# Fitting an antibody Fv around thioredoxin's active-site tryptophan

The landmark of this site on thioredoxin was the tryptophan just ahead of the two catalytic cysteines. Its large indole ring offered a binder a broad, flat surface to lean against.

Target sequence: MATTRQFSSFSDLLATTDKPLLVDFYADWCGPCRMMAPILEQVKKHLKSEVEVVKIDSERYPQLSSQYHVQALPTLILFHRGREVQRWEGVQPPEVLIDAIRRL

Starting Fv: VH: QVQLQESGPGLVKPSETLSLTCTVSGGSVFNSGDELGWIRQPPGKGLEWIGSIYYRGITLYNPSLKSRVTISVDTSKNQFSLKMNSMTAADTAVYYCARYRARFTKKGGGLRANLENYWGQGTLVTVSS VL: QSALTQPPSVSGAPGQRVAISCTGSSAHVEDPLYAHWYQQLPRTAPKLLIYGSRRRPSGVPDRFSGSQSGTSASLVITGLQPEDEADYFCQSFHESLNAWVFGTGTKVTVL

The predicted pose of the binder on its target:
Amino acid sequence: MATTRQFSSFSDLLATTDKPLLVDFYADWCGPCRMMAPILEQVKKHLKSEVEVVKIDSERYPQLSSQYHVQALPTLILFHRGREVQRWEGVQPPEVLIDAIRRL
Amino acid sequence: QVQLQESGPGLVKPSETLSLTCTVSGGSVFNSGDELGWIRQPPGKGLEWIGSIYYRGITLYNPSLKSRVTISVDTSKNQFSLKMNSMTAADTAVYYCARYRARFTKKGGGLRANLENYWGQGTLVTVSS
Amino acid sequence: QSALTQPPSVSGAPGQRVAISCTGSSAHVEDPLYAHWYQQLPRTAPKLLIYGSRRRPSGVPDRFSGSQSGTSASLVITGLQPEDEADYFCQSFHESLNAWVFGTGTKVTVL
Repeated sequence: MATTRQFSSFSDLLATTDKPLLVDFYADWCGPCRMMAPILEQVKKHLKSEVEVVKIDSERYPQLSSQYHVQALPTLILFHRGREVQRWEGVQPPEVLIDAIRRL
Repeated sequence: QVQLQESGPGLVKPSETLSLTCTVSGGSVFNSGDELGWIRQPPGKGLEWIGSIYYRGITLYNPSLKSRVTISVDTSKNQFSLKMNSMTAADTAVYYCARYRARFTKKGGGLRANLENYWGQGTLVTVSS
Repeated sequence: QSALTQPPSVSGAPGQRVAISCTGSSAHVEDPLYAHWYQQLPRTAPKLLIYGSRRRPSGVPDRFSGSQSGTSASLVITGLQPEDEADYFCQSFHESLNAWVFGTGTKVTVL
């Protein structure tokens, strides 16, 4: 299960990780965000060490949502080597996310 | 600005299938951040969530109703629909469609998401012979 | 045996404060309850008053407020007005059932 990270810790993670980083911006009250939780578990089980999954609580860290120009919830952003390579708004099936990660 | 309107029969015979449609105006029915739902209310009673449909056709249903419910979207008609099999008198209720969308607005800073929520006016469905 | 229990009714005189509780079952004990609140006037569709336990949508008067504590949420109406006489429902996502659940409903009577 992905965990919320501190603001400075997230910036460090982006700067130092070489593997794909899938980030989920969510809120606990957001229905579609709740749907993403089991989907992200499927992605993690399928890809194991090929991906790191991080969830960012937009209620606790509103400045991160603003910094990355998140416009809706949920928003998923795929980073690789510190760069955003793709993003999605709304609920996504696990195969869409898995395929995107494998093409890196 | 967004408006939702339910349509379908007001009278259904026992054991038949209910088919309702919700038409969305003032916006697209198939927005990636939308939750499109059906809720019912038996006369004089509380609200019961039936199910929701999300982007790419992903659905979630009330476990007590799941075996007889199907929700679908027709983007070409800007509509989403409810089918409920095997209707009984216990299914007599007002049926509502609703849309939820969580988004950040540019007005007022935009630091937290707002929940946009619209309901149709509701349609009474009576199950009687 | 609803997962979200509300008092069946509350009442108050104009200008008074009323509070409505929404209490989750033991299945919500480990997660804070995040509730949406709806007002339903007679023969109308529900209207969203509060989302995420404490946020007000645009156009909802500030005399309506919400809070949460553990497995409970609360809706408070201050300065009670005659037009506040309605049914009020909470709603929360039940994680174990993977389903939305509405509370049992509360009728507010203005005396």

The structures were predicted and every outcome was computed from the modelled interface, with nothing confirmed by experiment. Each variant was built on the best design so far, the incumbent, and compared with it. Numbering is sequential along each chain, with no antibody scheme applied. Binder residues are marked heavy-chain or light-chain, and unmarked residues belong to the target.

## The M35 patch and the Q71 loop

The first variant was heavy-chain L60F + light-chain G52T. The leucine had rested on target M35, while the glycine only grazed W29. The pair was predicted to weaken affinity greatly and was dropped. Phenylalanine reached V91 as well as M35 and threonine pressed on W29, but light-chain Y34 lost its hydrogen bond to D28. Added bulk at either position may have displaced its neighbours.

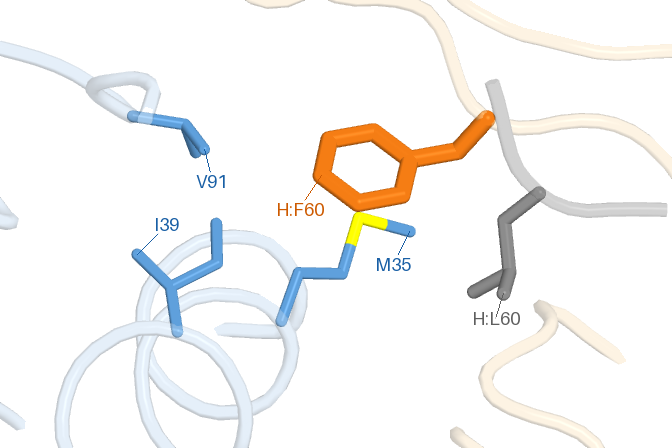
Heavy-chain L60F beside target M35, I39 and V91, with the old side chain gray, the new one orange and target residues blue. Dashes in these pictures mark polar contacts in a single prediction; a bond that most other predictions lack is treated as absent in the text.

Next came heavy-chain R56M+F104G + light-chain Y34F. The arginine had hydrogen-bonded to Q92 and the tyrosine to D28, while the CDR-H3 phenylalanine lay across S65 and V70 through L73. The computed verdict was strongly destabilizing for binding. Both hydrogen bonds disappeared with the polar groups that made them, and glycine kept only a backbone bond to Q71. These losses probably added up, though their shares could not be separated.

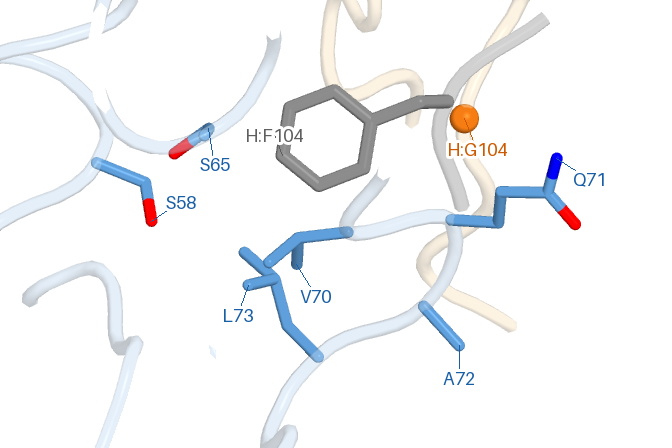
Heavy-chain F104G beside target S65, V70, Q71, A72 and L73.

Heavy-chain Y54W+F104I + light-chain W100S changed three aromatics: the tyrosine on P32, M35 and V91, the phenylalanine on the Q71 loop, and the tryptophan on G31. This binder was expected to stick less well than the incumbent. The new tryptophan kept the tyrosine's partners, but isoleucine missed S65 and A72, and serine made no lasting contact. Thinner coverage of the target was a plausible cause.

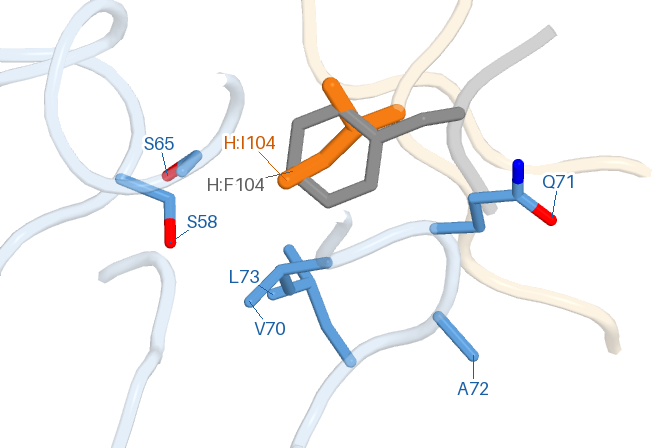
Heavy-chain F104I with target S65 and V70 through L73.

## The E89 strand and the flanks of W29

In heavy-chain S32G+T59V, the serine had hydrogen-bonded to the backbone of E89, and the threonine had only brushed M35. The model estimated that binding hardly changed, so the incumbent stayed. Glycine skimmed E89 through V91, valine had no stable partner, and heavy-chain I58 and A102 picked up packing on M35 and L73, respectively. The serine's bond seemed either minor or easily compensated.

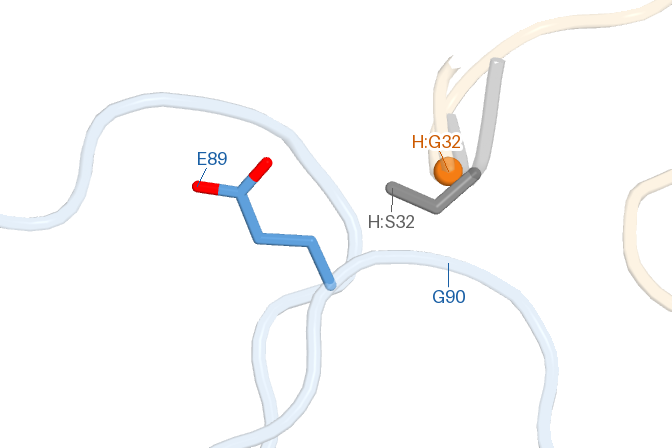
Heavy-chain S32G near target E89 and G90.

Heavy-chain S32I+L111I + light-chain G52H replaced the same serine, a leucine loosely touching P62 and S66, and the glycine beside W29. The variant was predicted to be a much weaker binder. The new side chains settled on E89, S66 and W29, yet the backbone hydrogen bonds from heavy-chain A102 to L73 and heavy-chain F104 to Q71 were lost. Crowding may have pushed CDR-H3 out of register. Both enlargements of light-chain G52 had now accompanied large losses, though neither was tested alone.

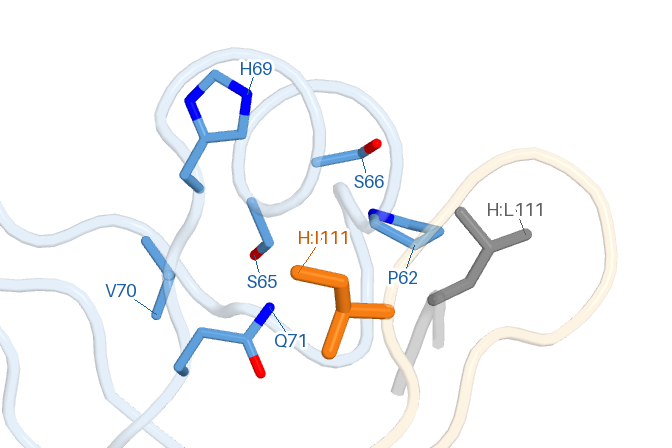
Heavy-chain L111I near target P62, S65 and S66.

Heavy-chain Y55F + light-chain Y51S+R55K altered a tyrosine at the fringe of E89, V91 and Q92, a framework tyrosine on W29, and an arginine salt-bridged to E59. The modelled interaction lost a great deal of strength. Phenylalanine stayed peripheral and lysine kept the bridge while also touching W29, but serine fell short of the target. Removing a wall beside the indole was the likeliest explanation.

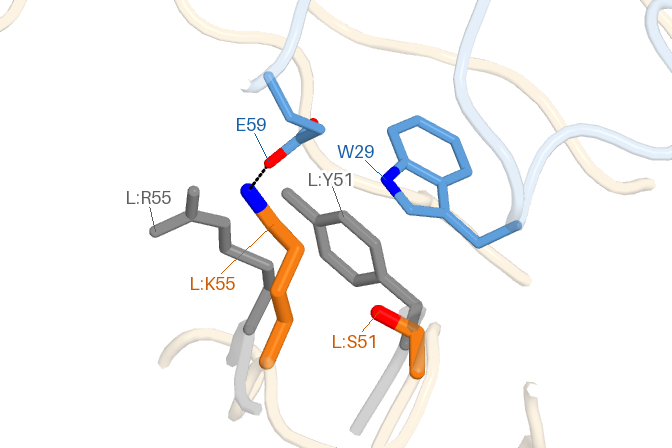
Light-chain Y51S+R55K with target W29 and E59.

In heavy-chain R103W+L115V, the arginine had lightly touched Q71 and A72, and the leucine had leaned on W29. Predicted affinity fell sharply. Valine still met W29 and tryptophan merely grazed Q71, so the local contacts explained little. Heavy-chain A102 again lost its backbone bond to L73, suggesting that the loop had shifted.

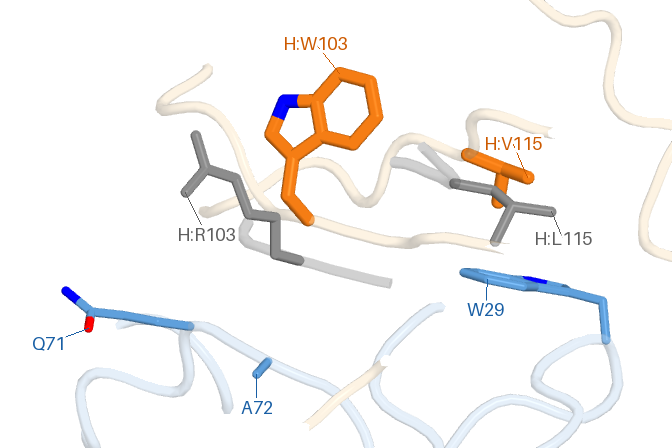
Heavy-chain R103W+L115V with target W29, Q71 and A72.

Heavy-chain S32D + light-chain Y34D+Y51W replaced the serine at E89, the tyrosine spanning D28 and W29, and the framework tyrosine on W29. The combination was computed to be severely destabilizing for binding. Tryptophan retained the W29 contact, but each aspartate faced a target acid, E89 or D28. Repulsion between the carboxylates probably contributed, and the backbone bond to L73 was lost as well.

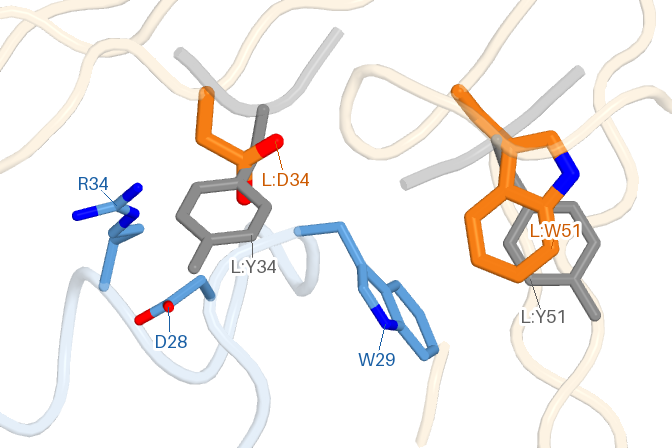
Light-chain Y34D+Y51W with target D28, W29 and R34.

## The M35 and P38 helix and the V91 loop

Heavy-chain G33A+I58V + light-chain N98L involved a glycine skimming P32, L73 and G90, an isoleucine on V91 and P93, and an asparagine with no settled partner. This binder was predicted to stick better than the incumbent and replaced it, carrying all three substitutions forward. Leucine now lay on M35 and P38, while valine kept the isoleucine's contacts and alanine remained marginal. Covering that nonpolar stretch of helix was an attractive explanation, although the leucine was not tested alone.

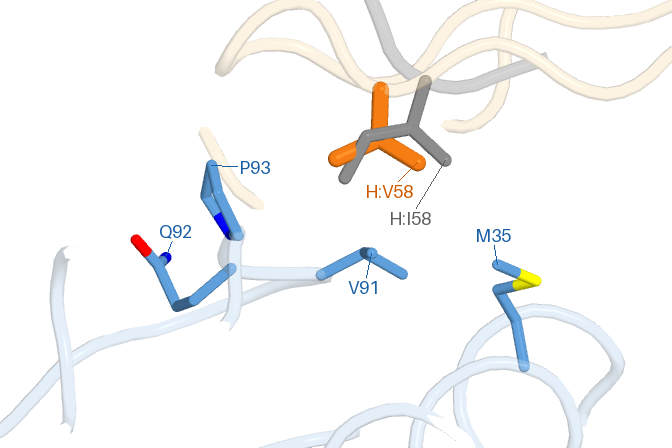
Heavy-chain I58V with target M35, V91, Q92 and P93.

Heavy-chain L60N + light-chain L98I then changed two leucines that touched M35, the latter also reaching P38. The model estimated that binding improved, and this became the incumbent. Asparagine stayed against M35, while isoleucine kept only P38. Heavy-chain Y100 gained hydrogen bonds to the backbone of W29 and G31, and heavy-chain S32 moved its bond to the E89 side chain. Less crowding around M35 may have let the active-site loop seat more closely.

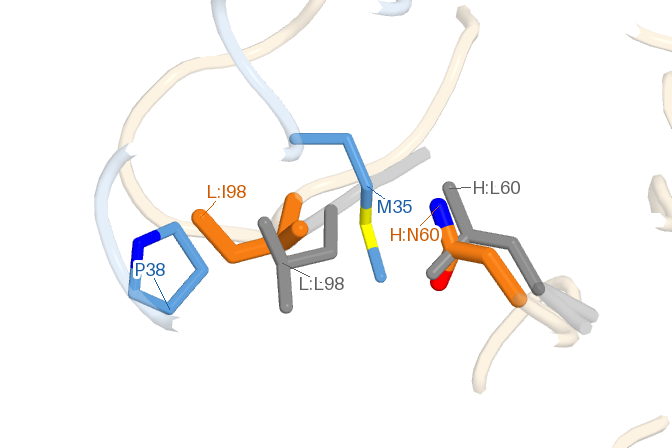
Heavy-chain L60N + light-chain L98I with target M35 and P38.

Heavy-chain V58F + light-chain Y34D+Y51F exchanged the valine on V91 and P93 and the two tyrosines flanking W29, the first also bonded to D28. In the prediction, this was the weaker binder. The heavy-chain phenylalanine lost P93 despite its size, and the light-chain one held on to W29. Aspartate again put a like charge beside D28, which probably hurt, perhaps together with a poor fit for the ring at V91.

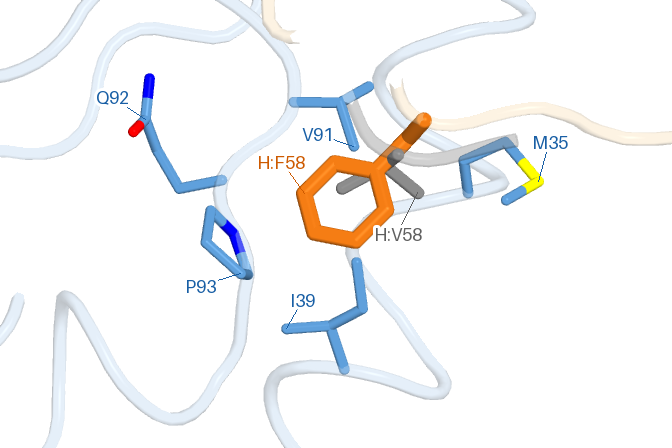
Heavy-chain V58F with target M35, I39, V91 and P93.

## The charged rim at R34, E59 and D28

In light-chain Y51N+E95D, the tyrosine had bordered W29 and the glutamate had formed a salt bridge with R34. The modelled interaction kept about the same strength, and the substitutions were not adopted. Asparagine still reached W29, unlike the earlier serine, and aspartate preserved the bridge. Contact with the indole apparently did not require an aromatic ring at this position.

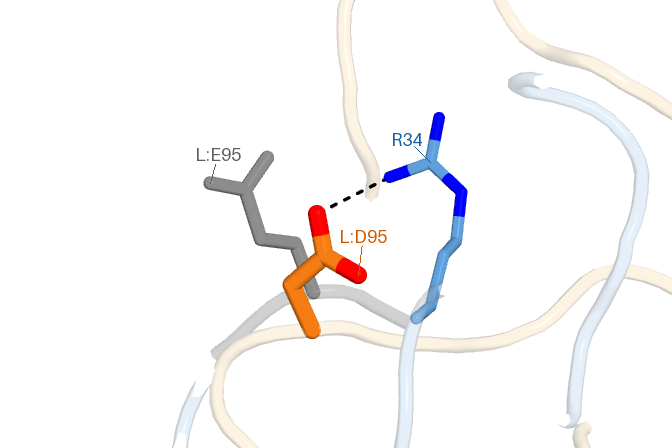
Light-chain E95D beside target R34.

Heavy-chain R112G+A113P + light-chain R55K changed both arginines paired with E59 and an alanine touching W29 and L73. Predicted affinity stayed roughly as it was, and the incumbent remained. Glycine gave up a salt bridge and a hydrogen bond, but lysine maintained the other bridge, and proline spread over W29, S58, E59 and L73. Either one positive partner sufficed for E59, or the added packing made up the difference.

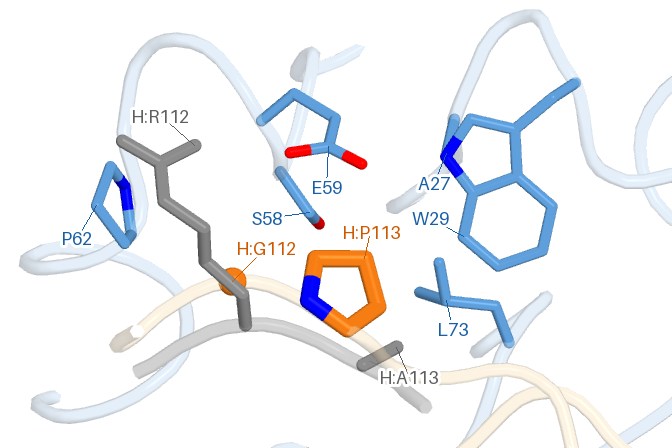
Heavy-chain R112G+A113P with target W29, S58, E59, P62 and L73.

Light-chain Y34I+F93S replaced the tyrosine on D28 and W29 and a phenylalanine lying on G31 and R34. The computed verdict was destabilizing for binding. Isoleucine kept only W29, serine kept only R34, and heavy-chain Y100 lost its bond to G31. The smaller side chains likely loosened the hold on the active-site loop.

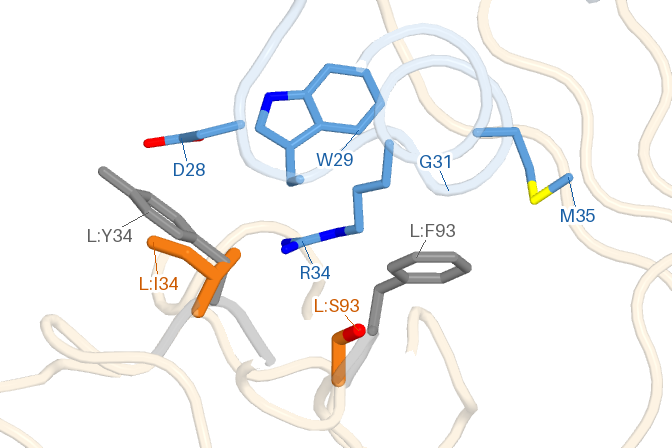
Light-chain Y34I+F93S with target D28, W29, G31 and R34.

## The P93 edge and CDR-H3

Heavy-chain V58I+L111V + light-chain E95D altered the valine on V91 and P93, a leucine brushing S58, P62 and S66, and the glutamate paired with R34. This binder was expected to stick about as well as the incumbent, which was retained. Isoleucine added Q92, the new valine stayed peripheral, and aspartate kept the bridge. Heavy-chain R56 gained a bond to Q92 as heavy-chain R112 lost its bridge to E59, so small changes may have cancelled.

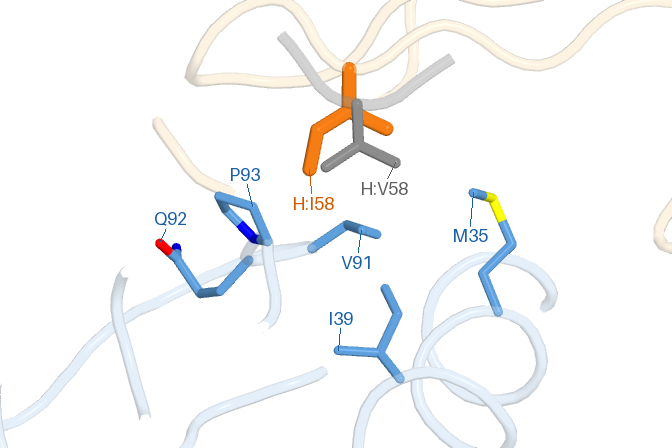
Heavy-chain V58I with target V91, Q92 and P93.

In heavy-chain R103H+F104A, the arginine had rested on A72 and the phenylalanine had covered S65 and V70 through L73. The model estimated essentially no change in binding, and the incumbent stood. Histidine made only glancing contacts, while alanine kept both packing and the backbone bond at Q71. Heavy-chain L111 moved onto S65 and S66, possibly compensating. The ring therefore looked dispensable in this background, a reason not to blame its removal alone for the earlier losses.

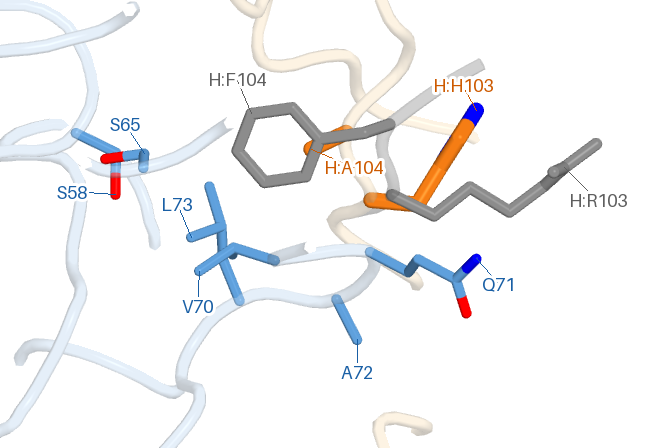
Heavy-chain R103H+F104A with target S65, Q71, A72 and L73.

## The whole interface

The best design overall carried heavy-chain G33A+I58V+L60N + light-chain N98I. It was predicted to bind better than the start, with a confidently modelled interface.

Final Fv: VH: QVQLQESGPGLVKPSETLSLTCTVSGGSVFNSADELGWIRQPPGKGLEWIGSIYYRGVTNYNPSLKSRVTISVDTSKNQFSLKMNSMTAADTAVYYCARYRARFTKKGGGLRANLENYWGQGTLVTVSS VL: QSALTQPPSVSGAPGQRVAISCTGSSAHVEDPLYAHWYQQLPRTAPKLLIYGSRRRPSGVPDRFSGSQSGTSASLVITGLQPEDEADYFCQSFHESLIAWVFGTGTKVTVL

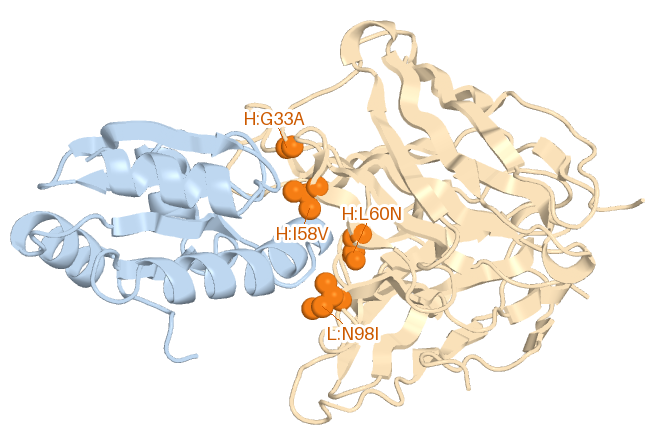
The final complex, with thioredoxin pale blue, the binder pale orange and side chains that differ from the start as orange spheres.

Because substitutions always came in groups, the preferences at single positions remained inferences. The predictions favored enclosing target W29 with heavy-chain A102, A113 and L115 and light-chain Y34, H36 and Y51, with heavy-chain Y100 bonding to the nearby backbone. Tyrosine suited light-chain position 34, where it both touched the indole and bonded to D28, and every variant that replaced it fared worse. The predictions also favored CDR-H3 backbone pairing with Q71 and L73, whose disruption always came with a large drop.

At the edges, the favored side chains were branched and nonpolar at light-chain position 98 against P38 and at heavy-chain position 58 against V91 and P93. The best design also had a modest asparagine at heavy-chain position 60 beside M35, and rings at heavy-chain Y54 and light-chain F93 and W100 around G31 and P32. Complementary charges faced the rim, with either acid tolerated at light-chain position 95 opposite R34, and arginine or lysine at light-chain position 55 opposite E59. The predictions argued against acids facing D28 or E89, added bulk at light-chain G52, phenylalanine at heavy-chain positions 58 or 60, and side chains too short to reach W29 or G31.